# Changing a minibinder against FtsA, one variant at a time

The starting design was a 67-residue minibinder made of two helices joined by an acidic loop, and modelling could not place it on its target with any confidence. That target was the bacterial cell division protein FtsA, from the Terrabacteria group, possibly just one domain of it.

Target sequence: MLKISDGAIVDVGGGTTGISILKDSKVIYVADEPTGGTHFSLVIAGAYKMPFEEADTYKRDEKNHKELTPVIKPVVDKVSSIINTHIKNHDVSEVYLVGGTCCFNNIEEMIEIYIKIPTIKPKNPLFVTPLGIALNCTQEIME

Starting design: SKKKEIKKVFTELRKQFVEIWVKYMKKAEEDDEDEEELYKEFLKAMEDAFKAAMKKVKEILKKDDHN

Every structure, gain, loss and tie below was computed rather than measured. Each variant was built on the best design so far, called the working design, and compared with it. All changes refer to binder residues.

## 1. E29Y

E29Y, near the end of helix 1, was predicted to be harmless but no improvement. The binder had no reliable placement with either glutamate or tyrosine, so there were no contacts to interpret. The starting design remained the working design.

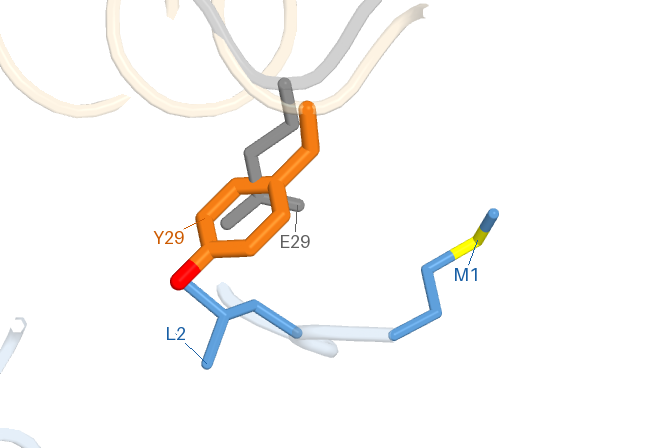
E29Y is shown near target M1 and L2, with the old side chain gray, the new one orange and target residues blue. Dashes in these pictures mark polar contacts in a single prediction; a bond that most other predictions lack is treated as absent in the text.

## 2. K26L

With K26L in helix 1, the design was predicted to bind better. It now settled into a defined position, with the new leucine against target I4. Replacing a flexible, charged lysine with a hydrophobic side chain plausibly gave the helix a foothold on that isoleucine. This became the working design.

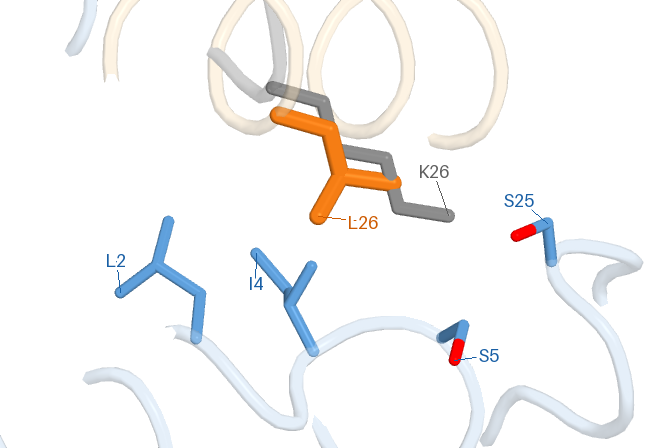
K26L is shown with target L2, I4, S5 and S25.

## 3. V18I and W21F

V18I and W21F, in the middle of helix 1, were together predicted to be helpful. Valine had touched target S20, L22 and V27. The longer isoleucine kept those and also reached I9, L131 and L135.

Phenylalanine retained tryptophan's packing on target I4, I9, F127 and L131 and added V128, but gave up V98, P122 and a hydrogen bond to the F127 backbone. Binder L13 also lost target T138, and binder Y39 lost target P130. A smaller ring beside a larger aliphatic residue may have fitted this hydrophobic surface better, though neither change could be credited separately. Both were carried forward.

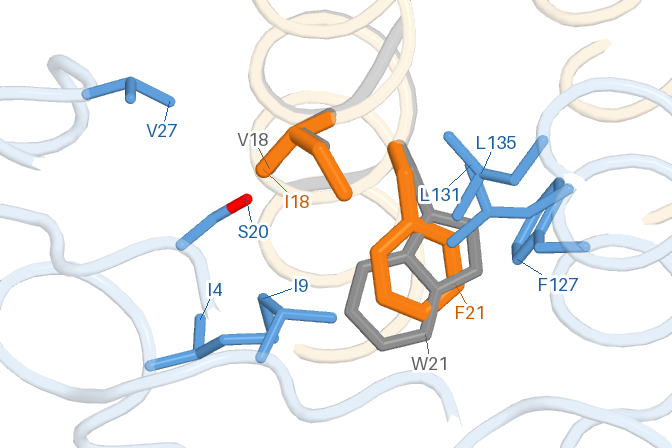
W21F and V18I are shown with target I4, I9, S20, V27, F127, L131 and L135.

## 4. F10M

F10M, earlier in helix 1, was predicted to improve binding. Methionine lay against the same target residues as phenylalanine: T138, I141 and M142. Nearby, binder L13 regained target T138, while binder R14 lost target M142. The flexible chain perhaps let the helix settle more comfortably than a rigid ring had. M10 joined the working design.

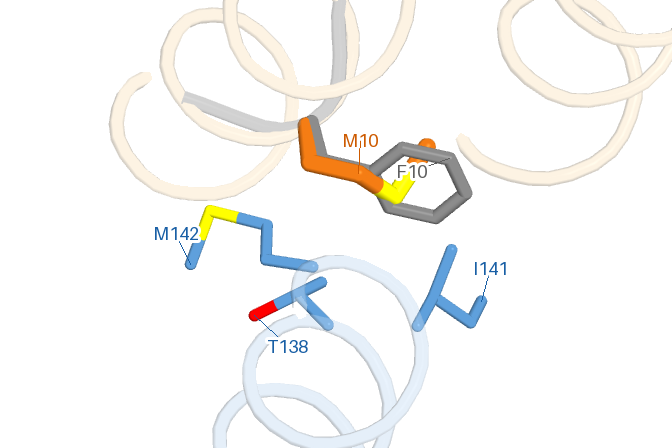
F10M is shown with target T138, I141 and M142.

## 5. A28K

The A28K variant was predicted to bind worse. Both side chains touched target F127 from the end of helix 1. Binder M25 lost target N124, although binder E35 gained a hydrogen bond to it and binder Y39 picked up target P130. These mixed shifts did not clearly explain the result, but a long, charged lysine may have been awkward beside the aromatic ring. Alanine stayed.

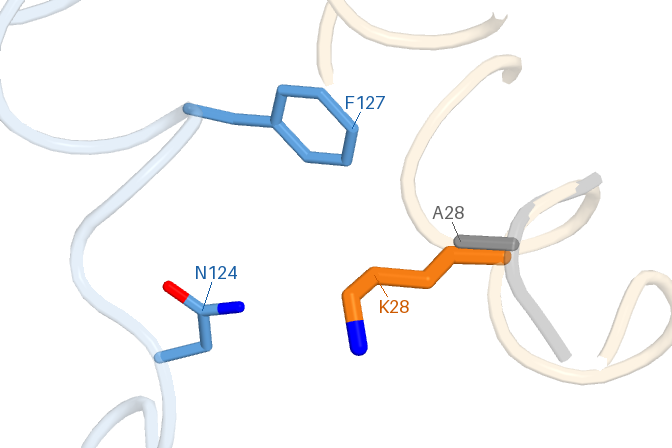
A28K is shown with target N124 and F127.

## 6. E29R

Predicted binding was about the same with E29R. Arginine rested on target M1 and L2 as glutamate had, but lacked its hydrogen bond to the L2 backbone. Tolerance of a charge reversal suggested that neither the charge nor that bond mattered much. The change was not kept.

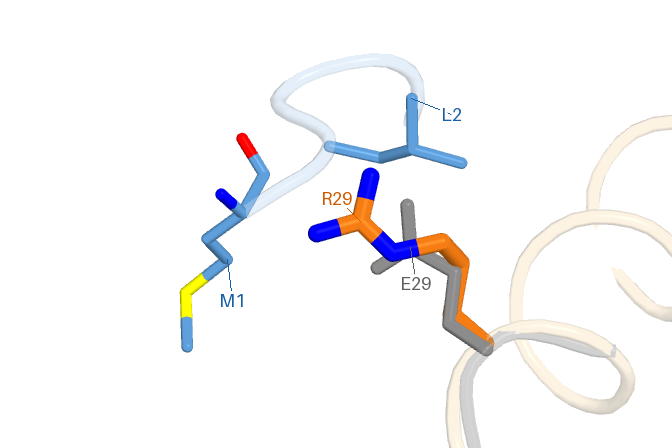
E29R is shown with target M1 and L2.

## 7. F42M

F42M, in helix 2, was predicted to be harmful. Methionine still touched target F127 and P130, and binder L38 and Y39 even gained contacts with those residues, respectively. Contacts alone therefore did not explain the loss. A flat ring probably suited the target's phenylalanine and proline better, even though the same substitution had helped at binder position 10. F42 was retained.

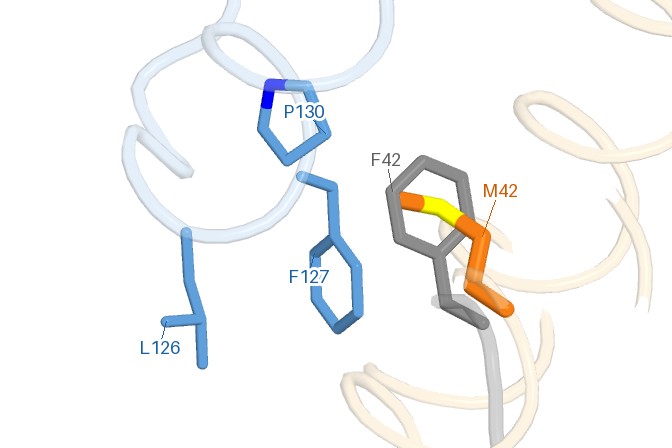
F42M is shown with target L126, F127 and P130.

## 8. I18F and E29V

Combining I18F with E29V was predicted to be very harmful. The binder no longer had a dependable placement, so neither isoleucine's hydrophobic packing nor glutamate's contacts with target M1 and L2 had a clear replacement. Crowding by phenylalanine was a plausible cause, since I18 had been closely surrounded. However, valine also favors helices less than glutamate does, and neither change was tested alone. Both were dropped.

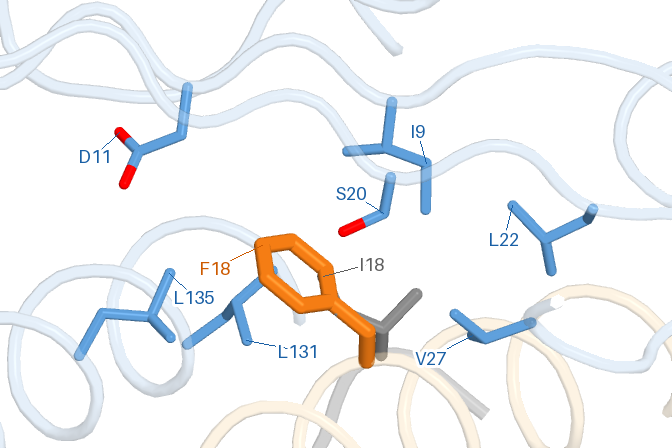
I18F is shown with target I9, D11, S20, L22, V27, L131 and L135.

## 9. L26D

L26D was predicted to bind far worse. Leucine had covered target I4, whereas aspartate made no lasting contact. Binder E29 also lost its packing on target L2, and a new contact between binder Y39 and target P130 did not compensate. With both lysine and aspartate faring worse than leucine, this position appeared to need a hydrophobic side chain. Leucine stayed.

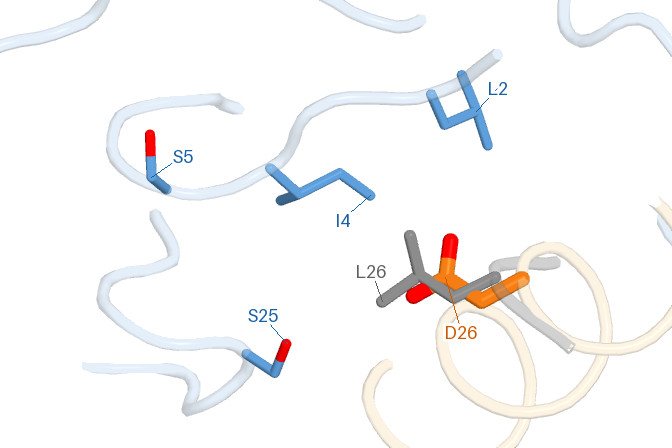
L26D is shown with target L2, I4, S5 and S25.

## 10. K7R and I18V

K7R and I18V together were predicted to be neutral. Arginine, early in helix 1, touched target M142 just as lysine had. Valine kept target I9, S20, L22 and V27 but fell short of L131 and L135. Either that extra reach mattered little or arginine offset its loss. The working design was unchanged.

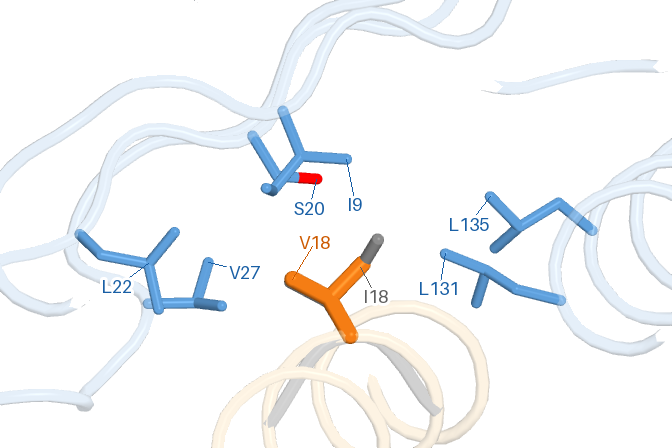
I18V is shown with target I9, S20, L22, V27, L131 and L135.

## 11. K7R and Y39A

Pairing K7R with Y39A gave a design predicted to bind better. Arginine again kept the contact with target M142. In helix 2, tyrosine had lain against target L126 and F127, while alanine touched only L126. Binder E35 and L38 now packed against target F127, and E35 formed a hydrogen bond to target N124.

Removing the bulky ring may have let the start of helix 2 sit more closely, but neither change was isolated. Both entered the working design.

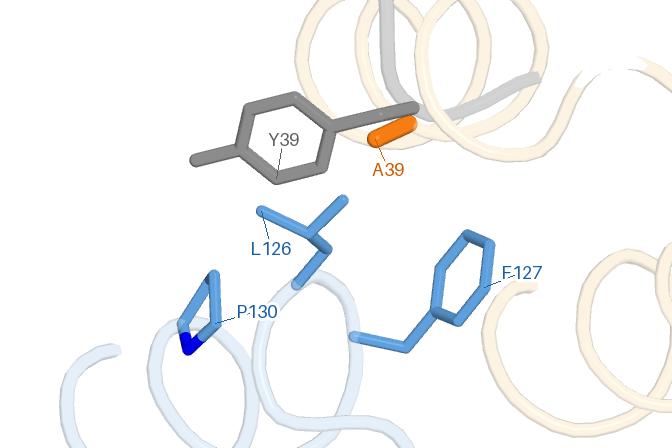
Y39A is shown with target L126, F127 and P130.

## 12. D31A and K62A

D31A in the loop and K62A late in helix 2 were predicted to be harmless, with no gain. Neither position held a steady target contact before or after, which probably explained why removing their charges mattered so little. Neither change was kept.

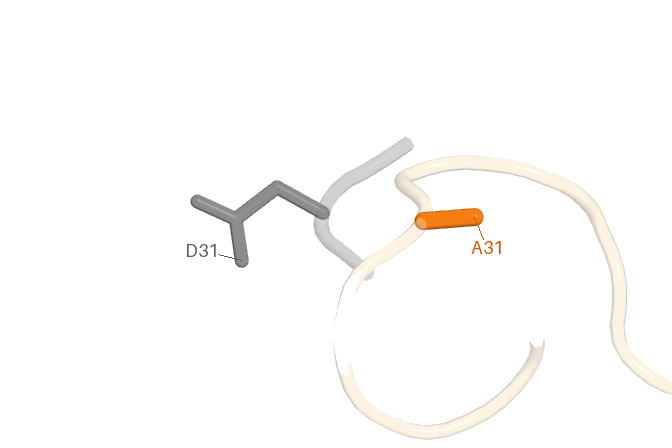
D31A is shown, with no target residue close enough to draw.

## 13. F21T

For F21T, the prediction was much worse binding. Threonine still touched target F127 and L131 but lost I4, I9 and V128. Binder I18 also came away from target I9, S20 and L131. New contacts from binder M25 to target V128 and binder E35 to target L126 did not make up for this. The small, polar residue likely left the hydrophobic center underfilled and unsettled its neighbor. F21 stayed.

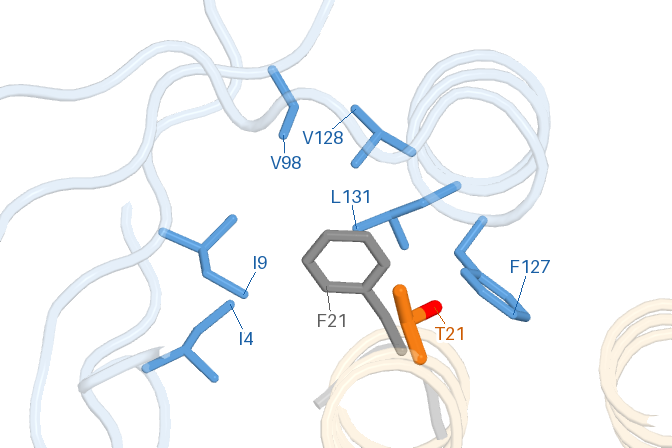
F21T is shown with target I4, I9, V98, F127, V128 and L131.

## 14. A45D

A45D, in helix 2, was predicted to make little difference. Neither alanine nor aspartate consistently touched the target, so the added charge presumably stayed clear of the interface. It was not adopted.

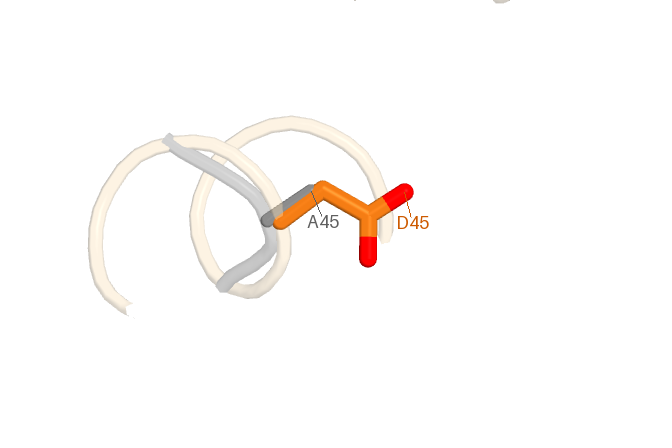
A45D is shown without any target residue in drawing range.

## 15. K8A and E36L

The K8A and E36L pair was predicted to bind about as well as the working design. Position 8 in helix 1 made no steady contact, and position 36 in helix 2 only grazed target L126 with either side chain. Leucine seemed too peripheral there to bury much surface. Both changes were set aside.

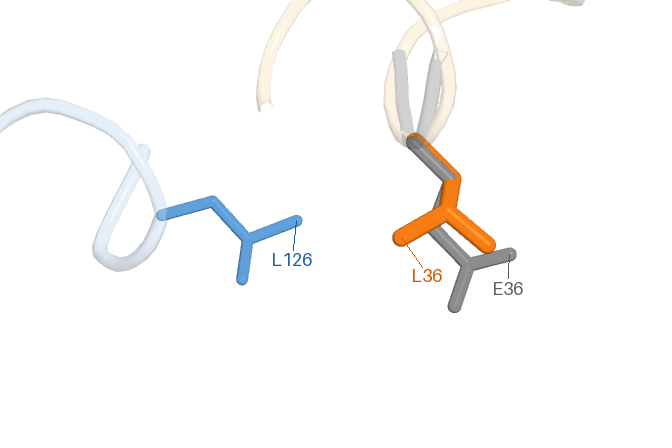
E36L is shown with target L126.

## 16. K3R

K3R, at the start of helix 1, left predicted binding essentially unchanged. Lysine had brushed target M142, and arginine brushed target E143 instead. Despite the opposite charges, that contact was apparently too slight to help. Lysine was retained.

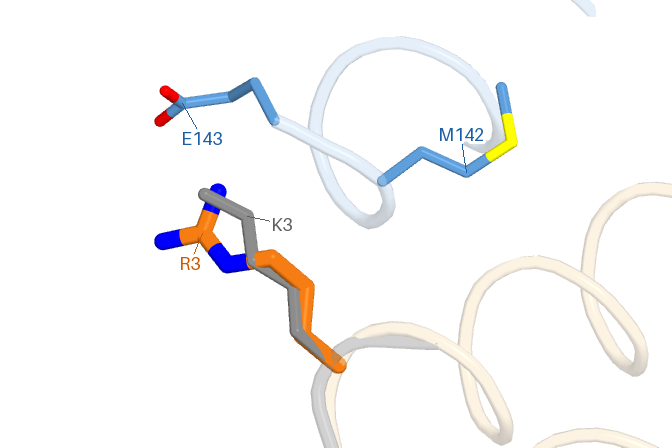
K3R is shown with target M142 and E143.

## 17. K62A

On its own, K62A was predicted to be harmless. As in variant 12, neither side chain engaged the target, and the working design stayed as it was.

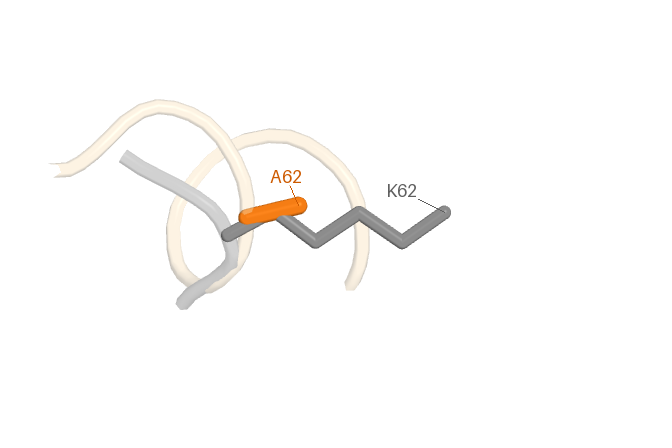
K62A is shown, with no target residue near enough to include.

## 18. E5Q

E5Q was predicted to be neither helpful nor harmful. This early helix 1 position had no persistent target contact as either acid or amide, so its charge seemed unimportant. Glutamate stayed.

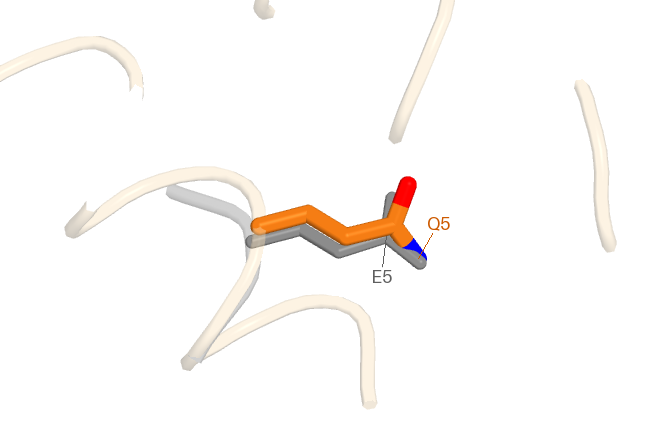
E5Q is shown with no target residue within drawing distance.

## 19. K3R and A45D

Together, K3R and A45D were predicted to be neutral, as each had been separately. The faint contact between binder position 3 and target M142 disappeared, and position 45 remained off the interface. Neither change was carried forward.

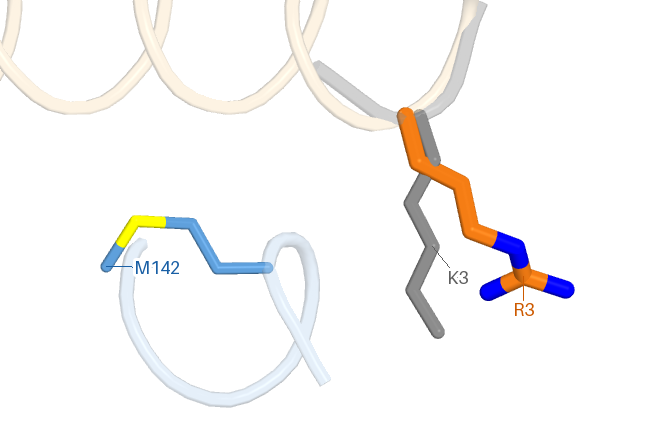
K3R is shown with target M142.

## The final design

The best design overall was variant 11, carrying K7R, F10M, V18I, W21F, K26L and Y39A. It was predicted to bind far better than the start, with a confidently modelled interface.

Final design: SKKKEIRKVMTELRKQFIEIFVKYMLKAEEDDEDEEELAKEFLKAMEDAFKAAMKKVKEILKKDDHN

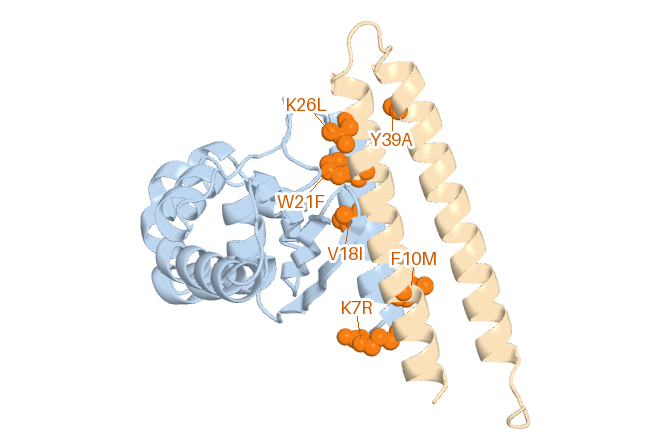
The whole final complex is shown with the target pale blue, the binder pale orange and side chains that differ from the start as orange spheres.

## What this target wants from a binder

The predictions favored a long helix laid across a largely hydrophobic surface. At its center, they favored an aromatic residue at binder position 21, against target I4, I9, F127, V128 and L131, with a branched aliphatic residue at 18. Toward the ends, they preferred leucine at binder 26, on target I4, and methionine at binder 10, on target T138, I141 and M142.

Around target F127, the preferred binder residues were phenylalanine at 42 and alanine at 28. Alanine at 39 and arginine at 7 were favored as a pair.

Several contacts in the final model came from residues that were never varied, so their importance remained untested. Binder R14 formed salt bridges with target D11 and D32, binder E19 hydrogen-bonded to the target V27 backbone, and binder F17 covered target A134, L135 and T138.

The predictions argued against charge at binder 26, lysine at 28, a small polar residue at 21, methionine at 42, and phenylalanine at 18 combined with valine at 29. Changes tried at the peripheral positions 3, 5, 8, 31, 36, 45 and 62 made little difference to predicted binding.